# Tuning a nanobody against a Dyella DUF2188 protein

The target is a small DUF2188 domain-containing protein from an unclassified Dyella.

Target sequence: MLIIDIPFAPDRGAHWTIAIGRERRRSFASRQDAIQFAADEAERIQRIENRSVVINIEGADGLWRPFRTSLESIT

Starting nanobody: QVQLQESGGGLVQAGGSLRLSCAASGTTSGIAMTGWYRQAPGKEREFVAAIYKNGKTRYADSVKGRFTISRDNAKNTVYLQMNSLKPEDTAVYYCAVFIEKPSGFDVETYWGQGTQVTVSS

The two are predicted to dock like this:
């Protein structure tokens, strides 16, 4: 199972940086773009690599909530 | 719209203390989190500390135990108390506020102009 974490606020360079596995990192100027990329990438990984992916999103309250691969479940 | 004004920076010897202030004005009711970031010469801006609307706090490992973030809601001001300062803490410190948009995925960000902190050995 692969986990992608998306924080509420940026970390480095005033960007939202996400890690996909141990080798891929992507940085985004907006949180929405980071979430959209994670959703698209999670769907691709599940379909092509047959791996489970969970997207953890930190809310405005500091609580982390898990989502599976559907952009609709995130929105 | 939110305007941020940092203050409290300066020159201090190693082991000393400073308190930074971030006064917010304008439409402040939607602020979900206020944070402090810093940028040293030749480095990327990095997270230092944050306080959520509900009072939860978060710190970078490099400052935990030395820095304390706090808030005075009556003054719309967030403070960063910096103790046991080290030369490595030398940076421009920026205050930022983060506002969750109604959709729940967009985050609107406002940055202060920054205040210089210089720690001499």
């Amino acid at each position: 199972m692969l986990i992608i974490d998306i924080p509420f606020a940026p970390d480095r360079g005033a960007h939202w940086t996400i890690a996909i596995g141990r080798e891929r990192r992507r940085s985004f100027a907006s949180r929405q773009d980071a979430i959209q990329f994670a959703a698209d990438e999670a769907e691709r990984i599940q379909r092509i690599e047959n791996r489970s992916v969970v997207i953890n999103i930190e809310g405005a309250d500091g609580l982390w909530r898990p989502f599976r691969t559907s952009l609709e479940s995130i929105t | 719209q939110v305007q941020l004004q940092e203050s409290g920076g300066g020159l201090v010897q190693a082991g000393g203390s400073l308190r930074l202030s971030c006064a917010a004005s304008g439409t402040t009711s939607g602020i979900a989190m206020t944070g402090w970031y810093r940028q040293a010469p030749g480095k990327e801006r990095e997270f230092v500390a944050a306080i959520y609307k509900n009072g939860k706090t978060r710190y970078a490992d490099s400052v935990k135990g030395r820095f304390t973030i706090s808030r005075d809601n009556a003054k719309n001001t967030v403070y960063l108390q910096m103790n046991s300062l080290k030369p490595e803490d030398t940076a421009v410190y920026y205050c930022a506020v983060f506002i969750e948009k109604p959709s729940g995925f967009d985050v609107e960000t406002y940055w202060g102009q920054g205040t210089q902190v210089t720690v001499s050995s």

The site spans the target's F8–A14 loop, strand residue W16, helix residues R31 and I35, the I57–F67 stretch with its A60–D61 turn, and I74. Numbering is sequential along each chain, not an antibody scheme, and residues are the nanobody's unless marked as the target's.

All structures and binding effects here are computed, not measured, and may be mistaken. Each step is compared with the working design, the best so far, and its changes are kept only if it improves on that design.

## 1. Y52D, N54S and F98V

In CDR2, Y52 hydrogen-bonds to target E58 and lies against target D61 and G62, while N54 bonds to that aspartate's backbone. In CDR3, F98 rests on target A9 and P10.

The variant is far inferior by the score and finds no reliable pose. Two rings disappear and a carboxylate is placed by an acidic turn, either of which could be responsible.

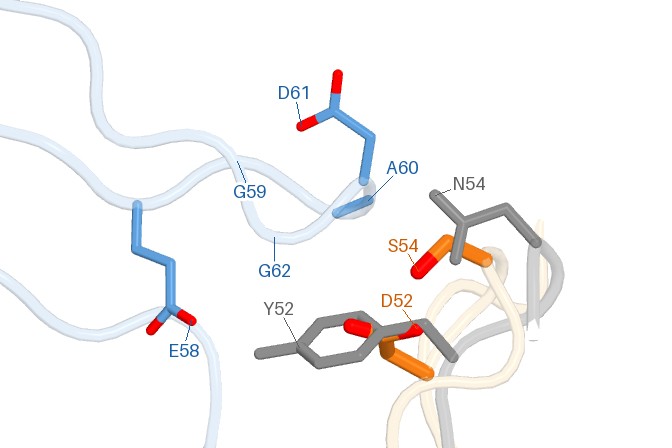
Y52D and N54S beside target E58–G62, with old side chains in gray, new ones in orange and target residues in blue. Throughout, dashed lines are the polar contacts of just the one model drawn; a bond that most other predictions lack is treated as absent in the text.

## 2. A32P, K56R and V107I

A32 in CDR1 touches target F8 and A60, K56 in CDR2 bonds to the target G62 backbone, and V107 in CDR3 meets target F8, W16 and R31.

This is a better predicted binder and becomes the working design. P32 has no consistent contact, R56 lies along target G62 and L63, and I107 stays on target F8 and R31. Nearby, K53 gains a main-chain bond to target A60, though R58 loses its salt bridge to target E58. CDR2 may sit more snugly, but no single change can be credited.

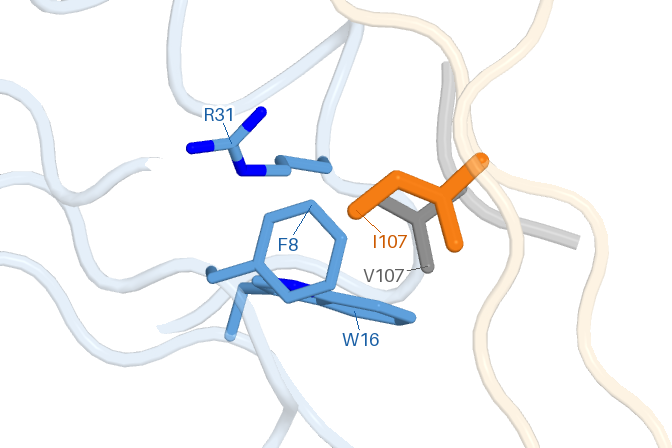
V107I with target F8, W16 and R31.

## 3. Y52F and G104I

Y52 bonds to target E58 and covers the adjoining turn. G104 in CDR3 now has no lasting contact.

The pair is inferior by the score. I104 touches target F67 and bonds through its backbone to target R31, while F52 cannot hydrogen-bond to target E58. The missing hydroxyl is the likelier cost, even though R58 regains its salt bridge.

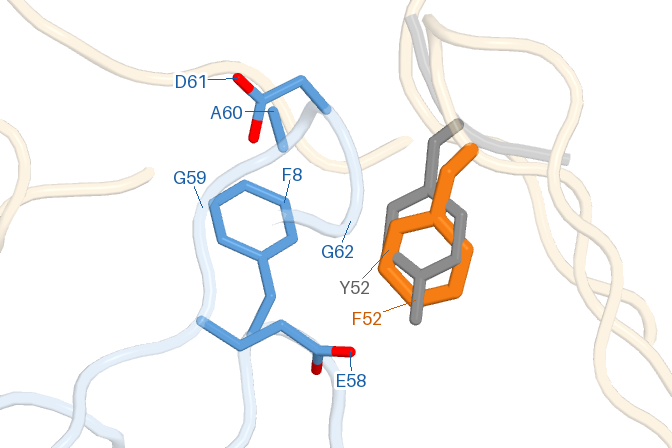
Y52F with target F8 and E58–G62.

## 4. Y52F and T109V

Y52, the partner of target E58, changes alongside T109 in CDR3, which only grazes target W16.

The result is a much poorer predicted binder. V109 settles against target W16 and F52 reaches target F8, but the hydroxyl's bond is gone, as are K53's hold on target A60 and E46's salt bridge to target R12. Added greasy contact apparently cannot replace these polar anchors.

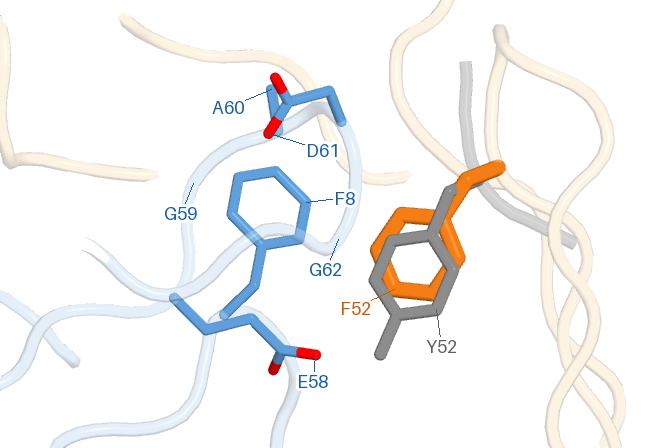
Y52F against target F8 and the E58–G62 segment.

## 5. K53F and F105H

K53 sits on target A60, bonded main chain to main chain. F105 in CDR3 lies among target I35, I57 and I74, its backbone bonded to target R31.

By the score, this variant is inferior. F53 hardly reaches target A60, and H105 bonds to the target I74 backbone but leaves target I57. A polar ring probably suits that isoleucine patch less well, although the loss at 53 could matter as much.

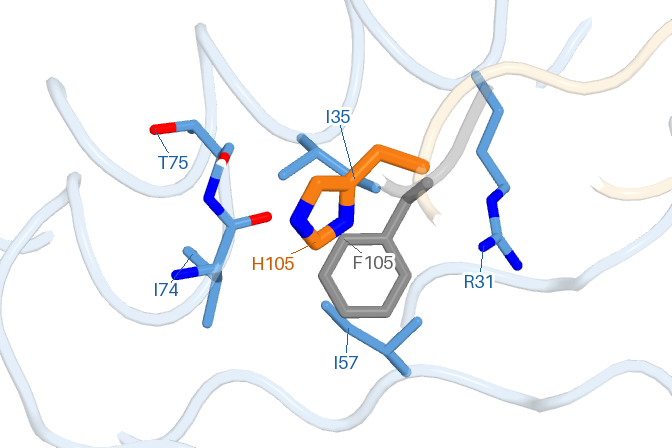
F105H among target R31, I35, I57, I74 and T75.

## 6. F98Y and E100R

F98 covers target F8, A9 and P10, and E100, also in CDR3, lies against target F8 and A60.

Predicted binding is far poorer, with no dependable pose. An added hydroxyl may not fit against this nonpolar loop, and the charge reversal is a second suspect.

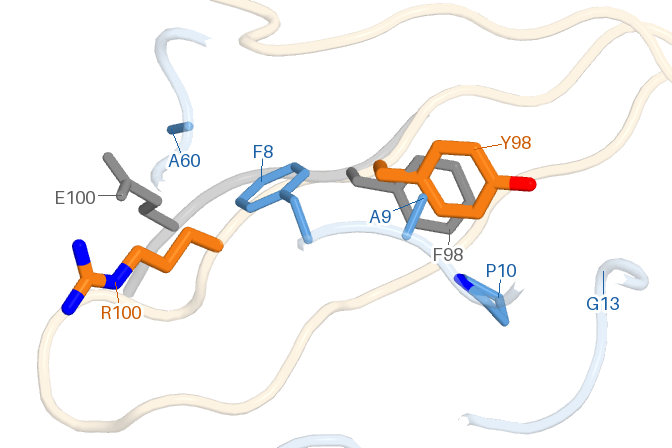
F98Y and E100R near target F8, A9, P10, G13 and A60.

## 7. M33A, N54T and R56I

M33 in CDR1 contacts target F8 and A9, N54 bonds to the target D61 backbone, and R56 leans on target G62 and L63.

Together they make a poorer predicted binder. T54 and I56 preserve their predecessors' contacts, but A33 no longer reaches target A9, and K53 lets go of target A60. Shortening the methionine plausibly leaves a gap.

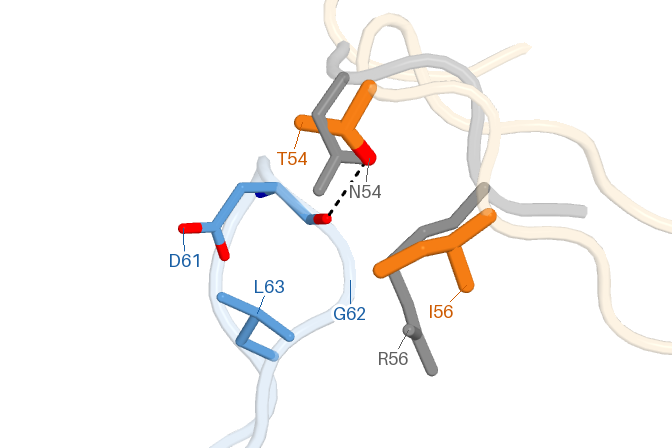
R56I and N54T beside target D61, G62 and L63.

## 8. Y52R and I107L

Y52 spans target E58 and A60–G62, while I107 rests on target F8 and R31.

This combination is greatly inferior by the score. R52 forms a salt bridge with target E58 and bonds to the target G59 and A60 backbones, and L107 adds target W16. However, packing on the turn shrinks, K53 loses its main-chain bond, and E44 and E46 lose contacts with target R12. Complementary charge seems a weak substitute for the flat ring.

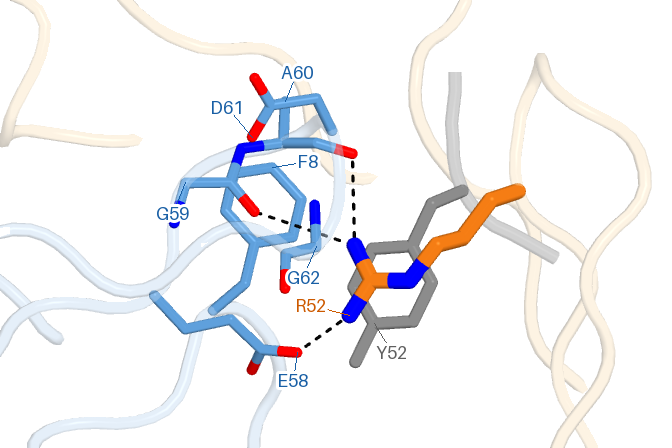
Y52R with target F8 and E58–G62.

## 9. K53S and G104I

K53 holds target A60 through packing and a main-chain bond, whereas G104 has no stable partner.

The variant is superior by the score, and both changes enter the working design. S53 keeps the main-chain bond and adds bonds to the target A60 and D61 backbones, as a short hydroxyl side chain can at a tight turn. I104 meets target I57 and bonds through its backbone to target R31. E44 replaces E46 in the salt bridge to target R12. Either change could contribute, and G104I's presence here strengthens the suspicion against Y52F in step 3.

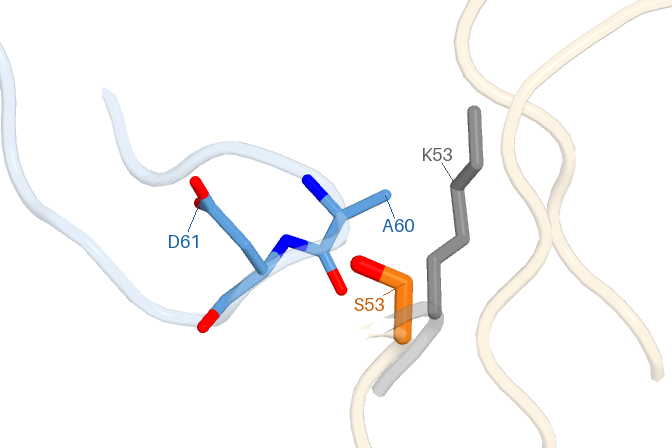
K53S at target A60 and D61.

## 10. Y52S, E100I and I107N

Y52 bonds to target E58, E100 touches target F8 and now bonds to the target A60 backbone, and I107 contacts target F8, W16 and R31.

A far poorer predicted binder results, and its placement is uncertain. Losing a ring, a hydrogen-bonding side chain and a hydrophobic contact at once probably removes too much support.

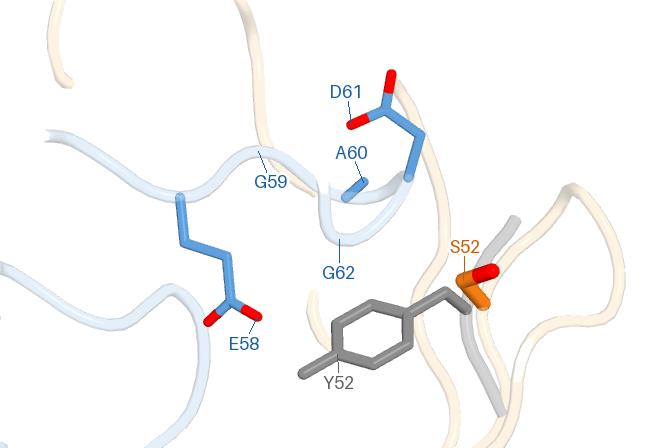
Y52S near target E58–G62, with the variant laid onto the earlier design's pose.

## 11. Y52F and T109V

The pair from step 4 returns on the current working design, where Y52 still bonds to target E58 and T109 just brushes target W16.

It is again far inferior by the score. F52 keeps the packing without the hydrogen bond, V109 gains nothing, and I31, M33 and E100 each lose a contact with target A60. The hydroxyl is the recurring suspect, though T109V is never tested apart from it.

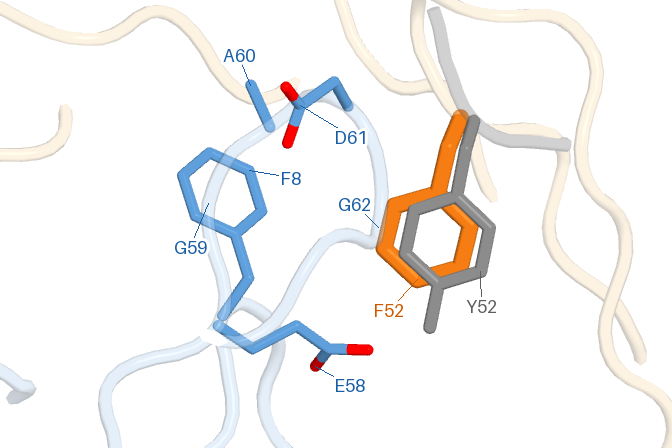
Y52F alongside target F8 and E58–G62.

## 12. I99T and I104G

I99 in CDR3 skims target F8. I104 touches target I57, with a backbone bond to target R31.

The score rates this variant far inferior. Neither new residue holds a contact, and E44 loses its salt bridge to target R12. This fits a useful role for I104, although I99T may also unsettle the loop.

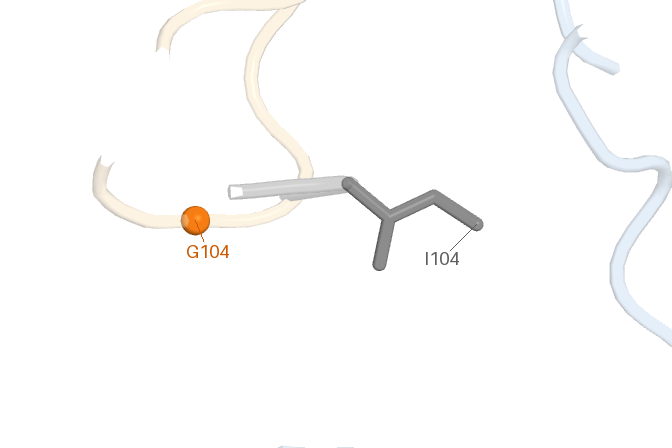
The site of I104G, with the old binder laid onto the new pose and no target residue near enough to draw.

## 13. N54H and I104T

N54 bonds to the target D61 backbone, while I104 links CDR3 to target R31 and I57.

These changes give a much poorer predicted binder. H54 touches target D61 without the bond, and T104 makes no persistent contact. Threonine is branched like isoleucine, so size and hydrophobicity may be what position 104 needs, though the lost CDR2 bond confounds the comparison.

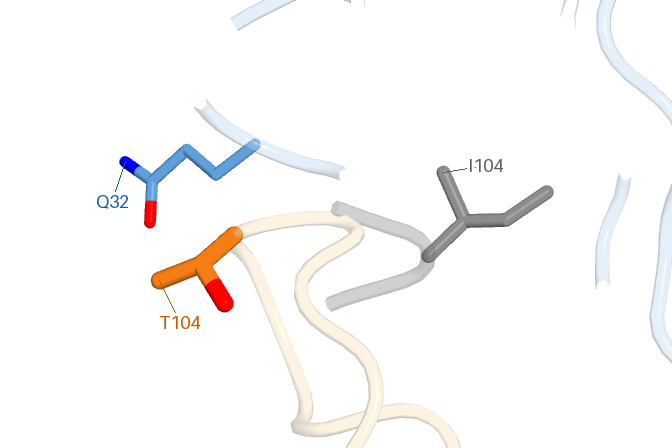
I104T near target Q32, with the old binder laid onto the new pose.

## 14. S53L and I107F

S53 bonds to the target A60 and D61 backbones, and I107 fits against target F8, W16 and R31.

The outcome is far inferior by the score. L53 retains the main-chain bond but trades the other bonds for packing. F107 keeps the same partners, while M33 slips off target A9 and W111 off target A14. The extra bulk may be prying the surfaces apart.

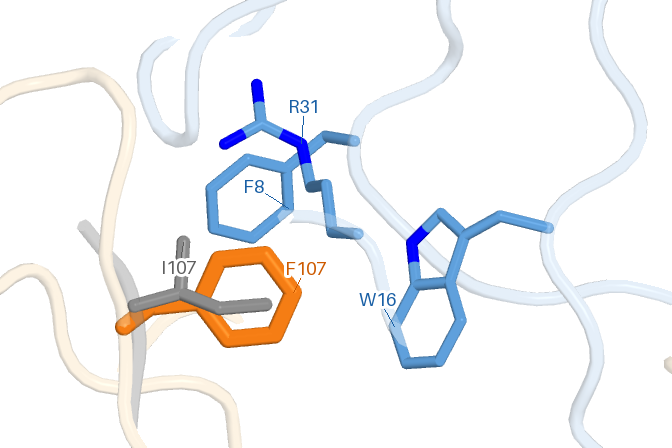
I107F against target F8, W16 and R31.

## 15. I31R and P102R

I31 in CDR1 touches target A60, and P102 in CDR3 has no regular contact.

This gives a better predicted binder, which takes over as the working design. The nanobody's new R31 forms a salt bridge with target D61, despite the like charge of target R65 nearby, and R56 gains a bond to the target D61 backbone. The salt bridge is the natural explanation, but R102, though without a steady partner, could act through loop shape or overall charge.

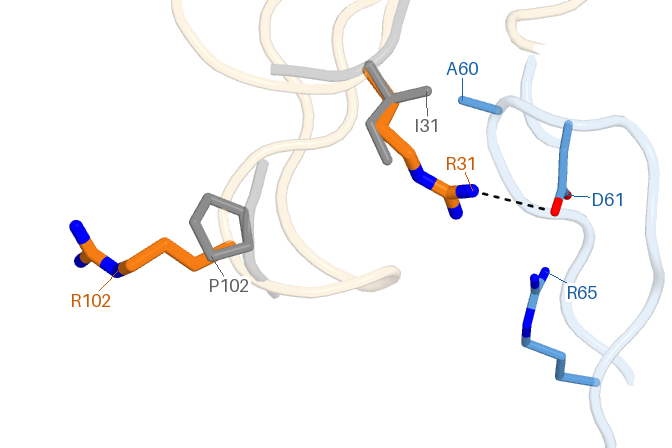
I31R and P102R, with target A60, D61 and R65.

## 16. Y52N, F98R and E100T

Y52 bonds to target E58, F98 covers target F8–P10 and W16, and E100 contacts target F8 and A60.

Here the predicted binder is far poorer, with no trustworthy pose. Both rings are removed, and putting a charge against the hydrophobic patch is probably costly.

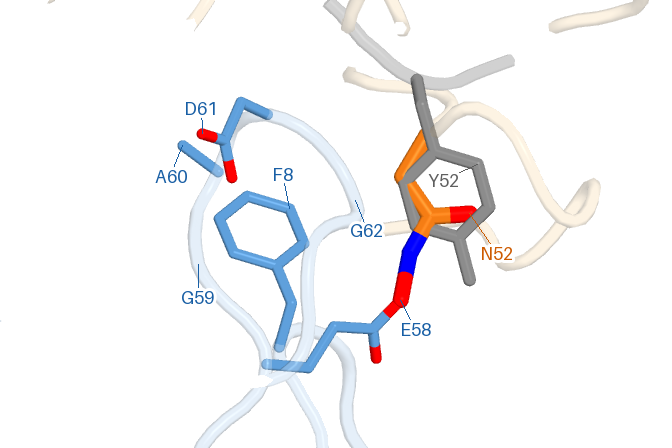
Y52N with target F8 and E58–G62.

## 17. M33A and N54T

M33 lies on target F8 and A9, and N54 bonds to the target D61 backbone. This time R56 is left unchanged.

By the score, the pair is far inferior. A33 loses target A9, as in step 7. T54 keeps its bond, but S53 and R56 lose theirs to target D61, suggesting that the changes disturb the surrounding network.

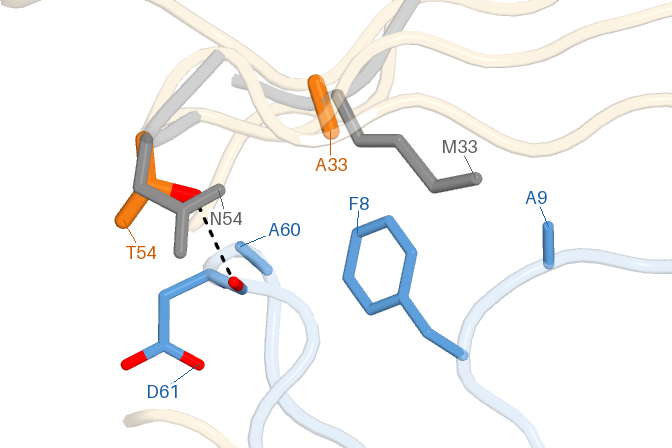
M33A and N54T with target F8, A9, A60 and D61.

## 18. Y52H and S53H

Y52 bonds to target E58, and its neighbor S53 to the target A60 and D61 backbones.

The double histidine is a poorer predicted binder. H52 bonds to the target A60 backbone instead of target E58. H53 keeps the main-chain bond but loses serine's additional ones, and R56 loses both its bonds to the turn. Histidine seems too short at 52 and too bulky at 53.

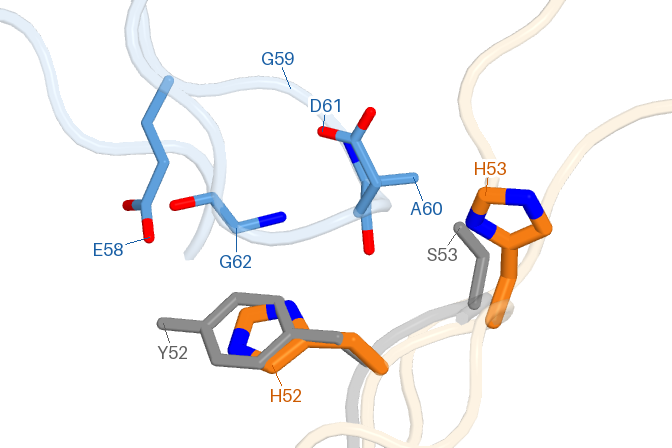
Y52H and S53H beside target E58–G62.

## 19. F98Y and D106S

F98 sits on target F8, A9, P10 and W16, while D106 in CDR3 makes only glancing contact with target R31.

The variant is far inferior by the score and cannot be placed with confidence. Since D106 contributes little contact and F98Y also features in step 6, the added hydroxyl is the likelier cause.

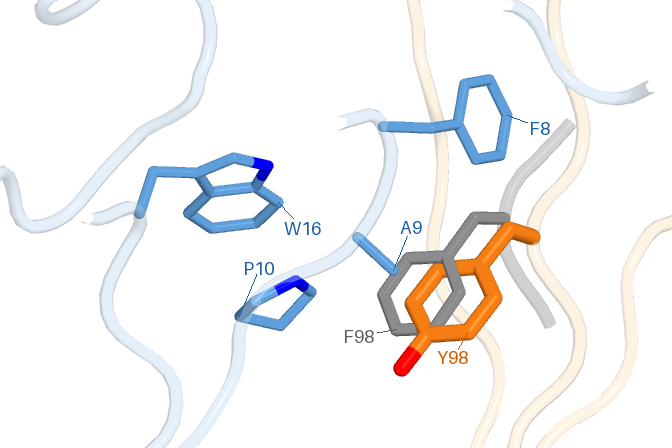
F98Y with target F8, A9, P10 and W16.

## What the target favors

The best design comes from step 15 and carries I31R, A32P, K53S, K56R, P102R, G104I and V107I. It is a far better predicted binder than the start, with a confidently modelled interface.

Final nanobody: QVQLQESGGGLVQAGGSLRLSCAASGTTSGRPMTGWYRQAPGKEREFVAAIYSNGRTRYADSVKGRFTISRDNAKNTVYLQMNSLKPEDTAVYYCAVFIEKRSIFDIETYWGQGTQVTVSS

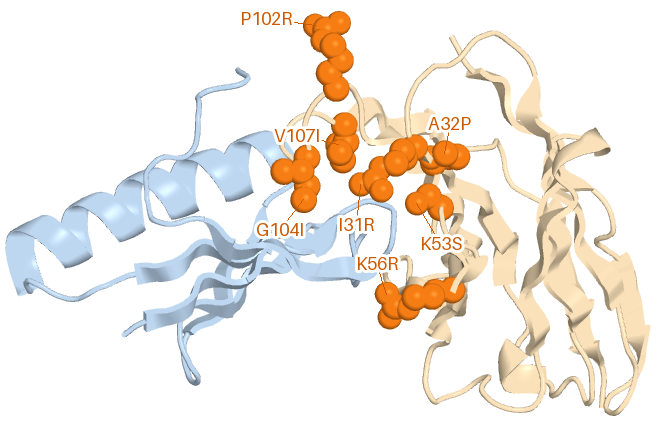
The final complex, with the target in pale blue, the nanobody in pale orange and the side chains that differ from the start as orange spheres.

Changes always come in groups, so preferences at single positions are inferences. At the target's acidic E58–G62 turn, the predictions favor precise polar contacts: tyrosine at 52 for both ring and hydroxyl, a small hydrogen-bonding serine at 53, asparagine at 54, and arginines at 31 and 56.

Elsewhere they mostly favor well-fitted hydrophobic side chains. M33, F98 and I107 cover the surface around target F8, with E100 reaching from there to the target A60 backbone. I104 lies on target I57 and F67, beside F105, which extends to target I35 and I74. Framework residues Y37, E44, R45 and W111 hold the target's P10–A14 loop.

The predictions argue against replacing Y52 or F98, even conservatively, since every variant that does so fares worse. They also disfavor bulk at 53, trimming M33, and small or polar side chains in place of I104 or F105.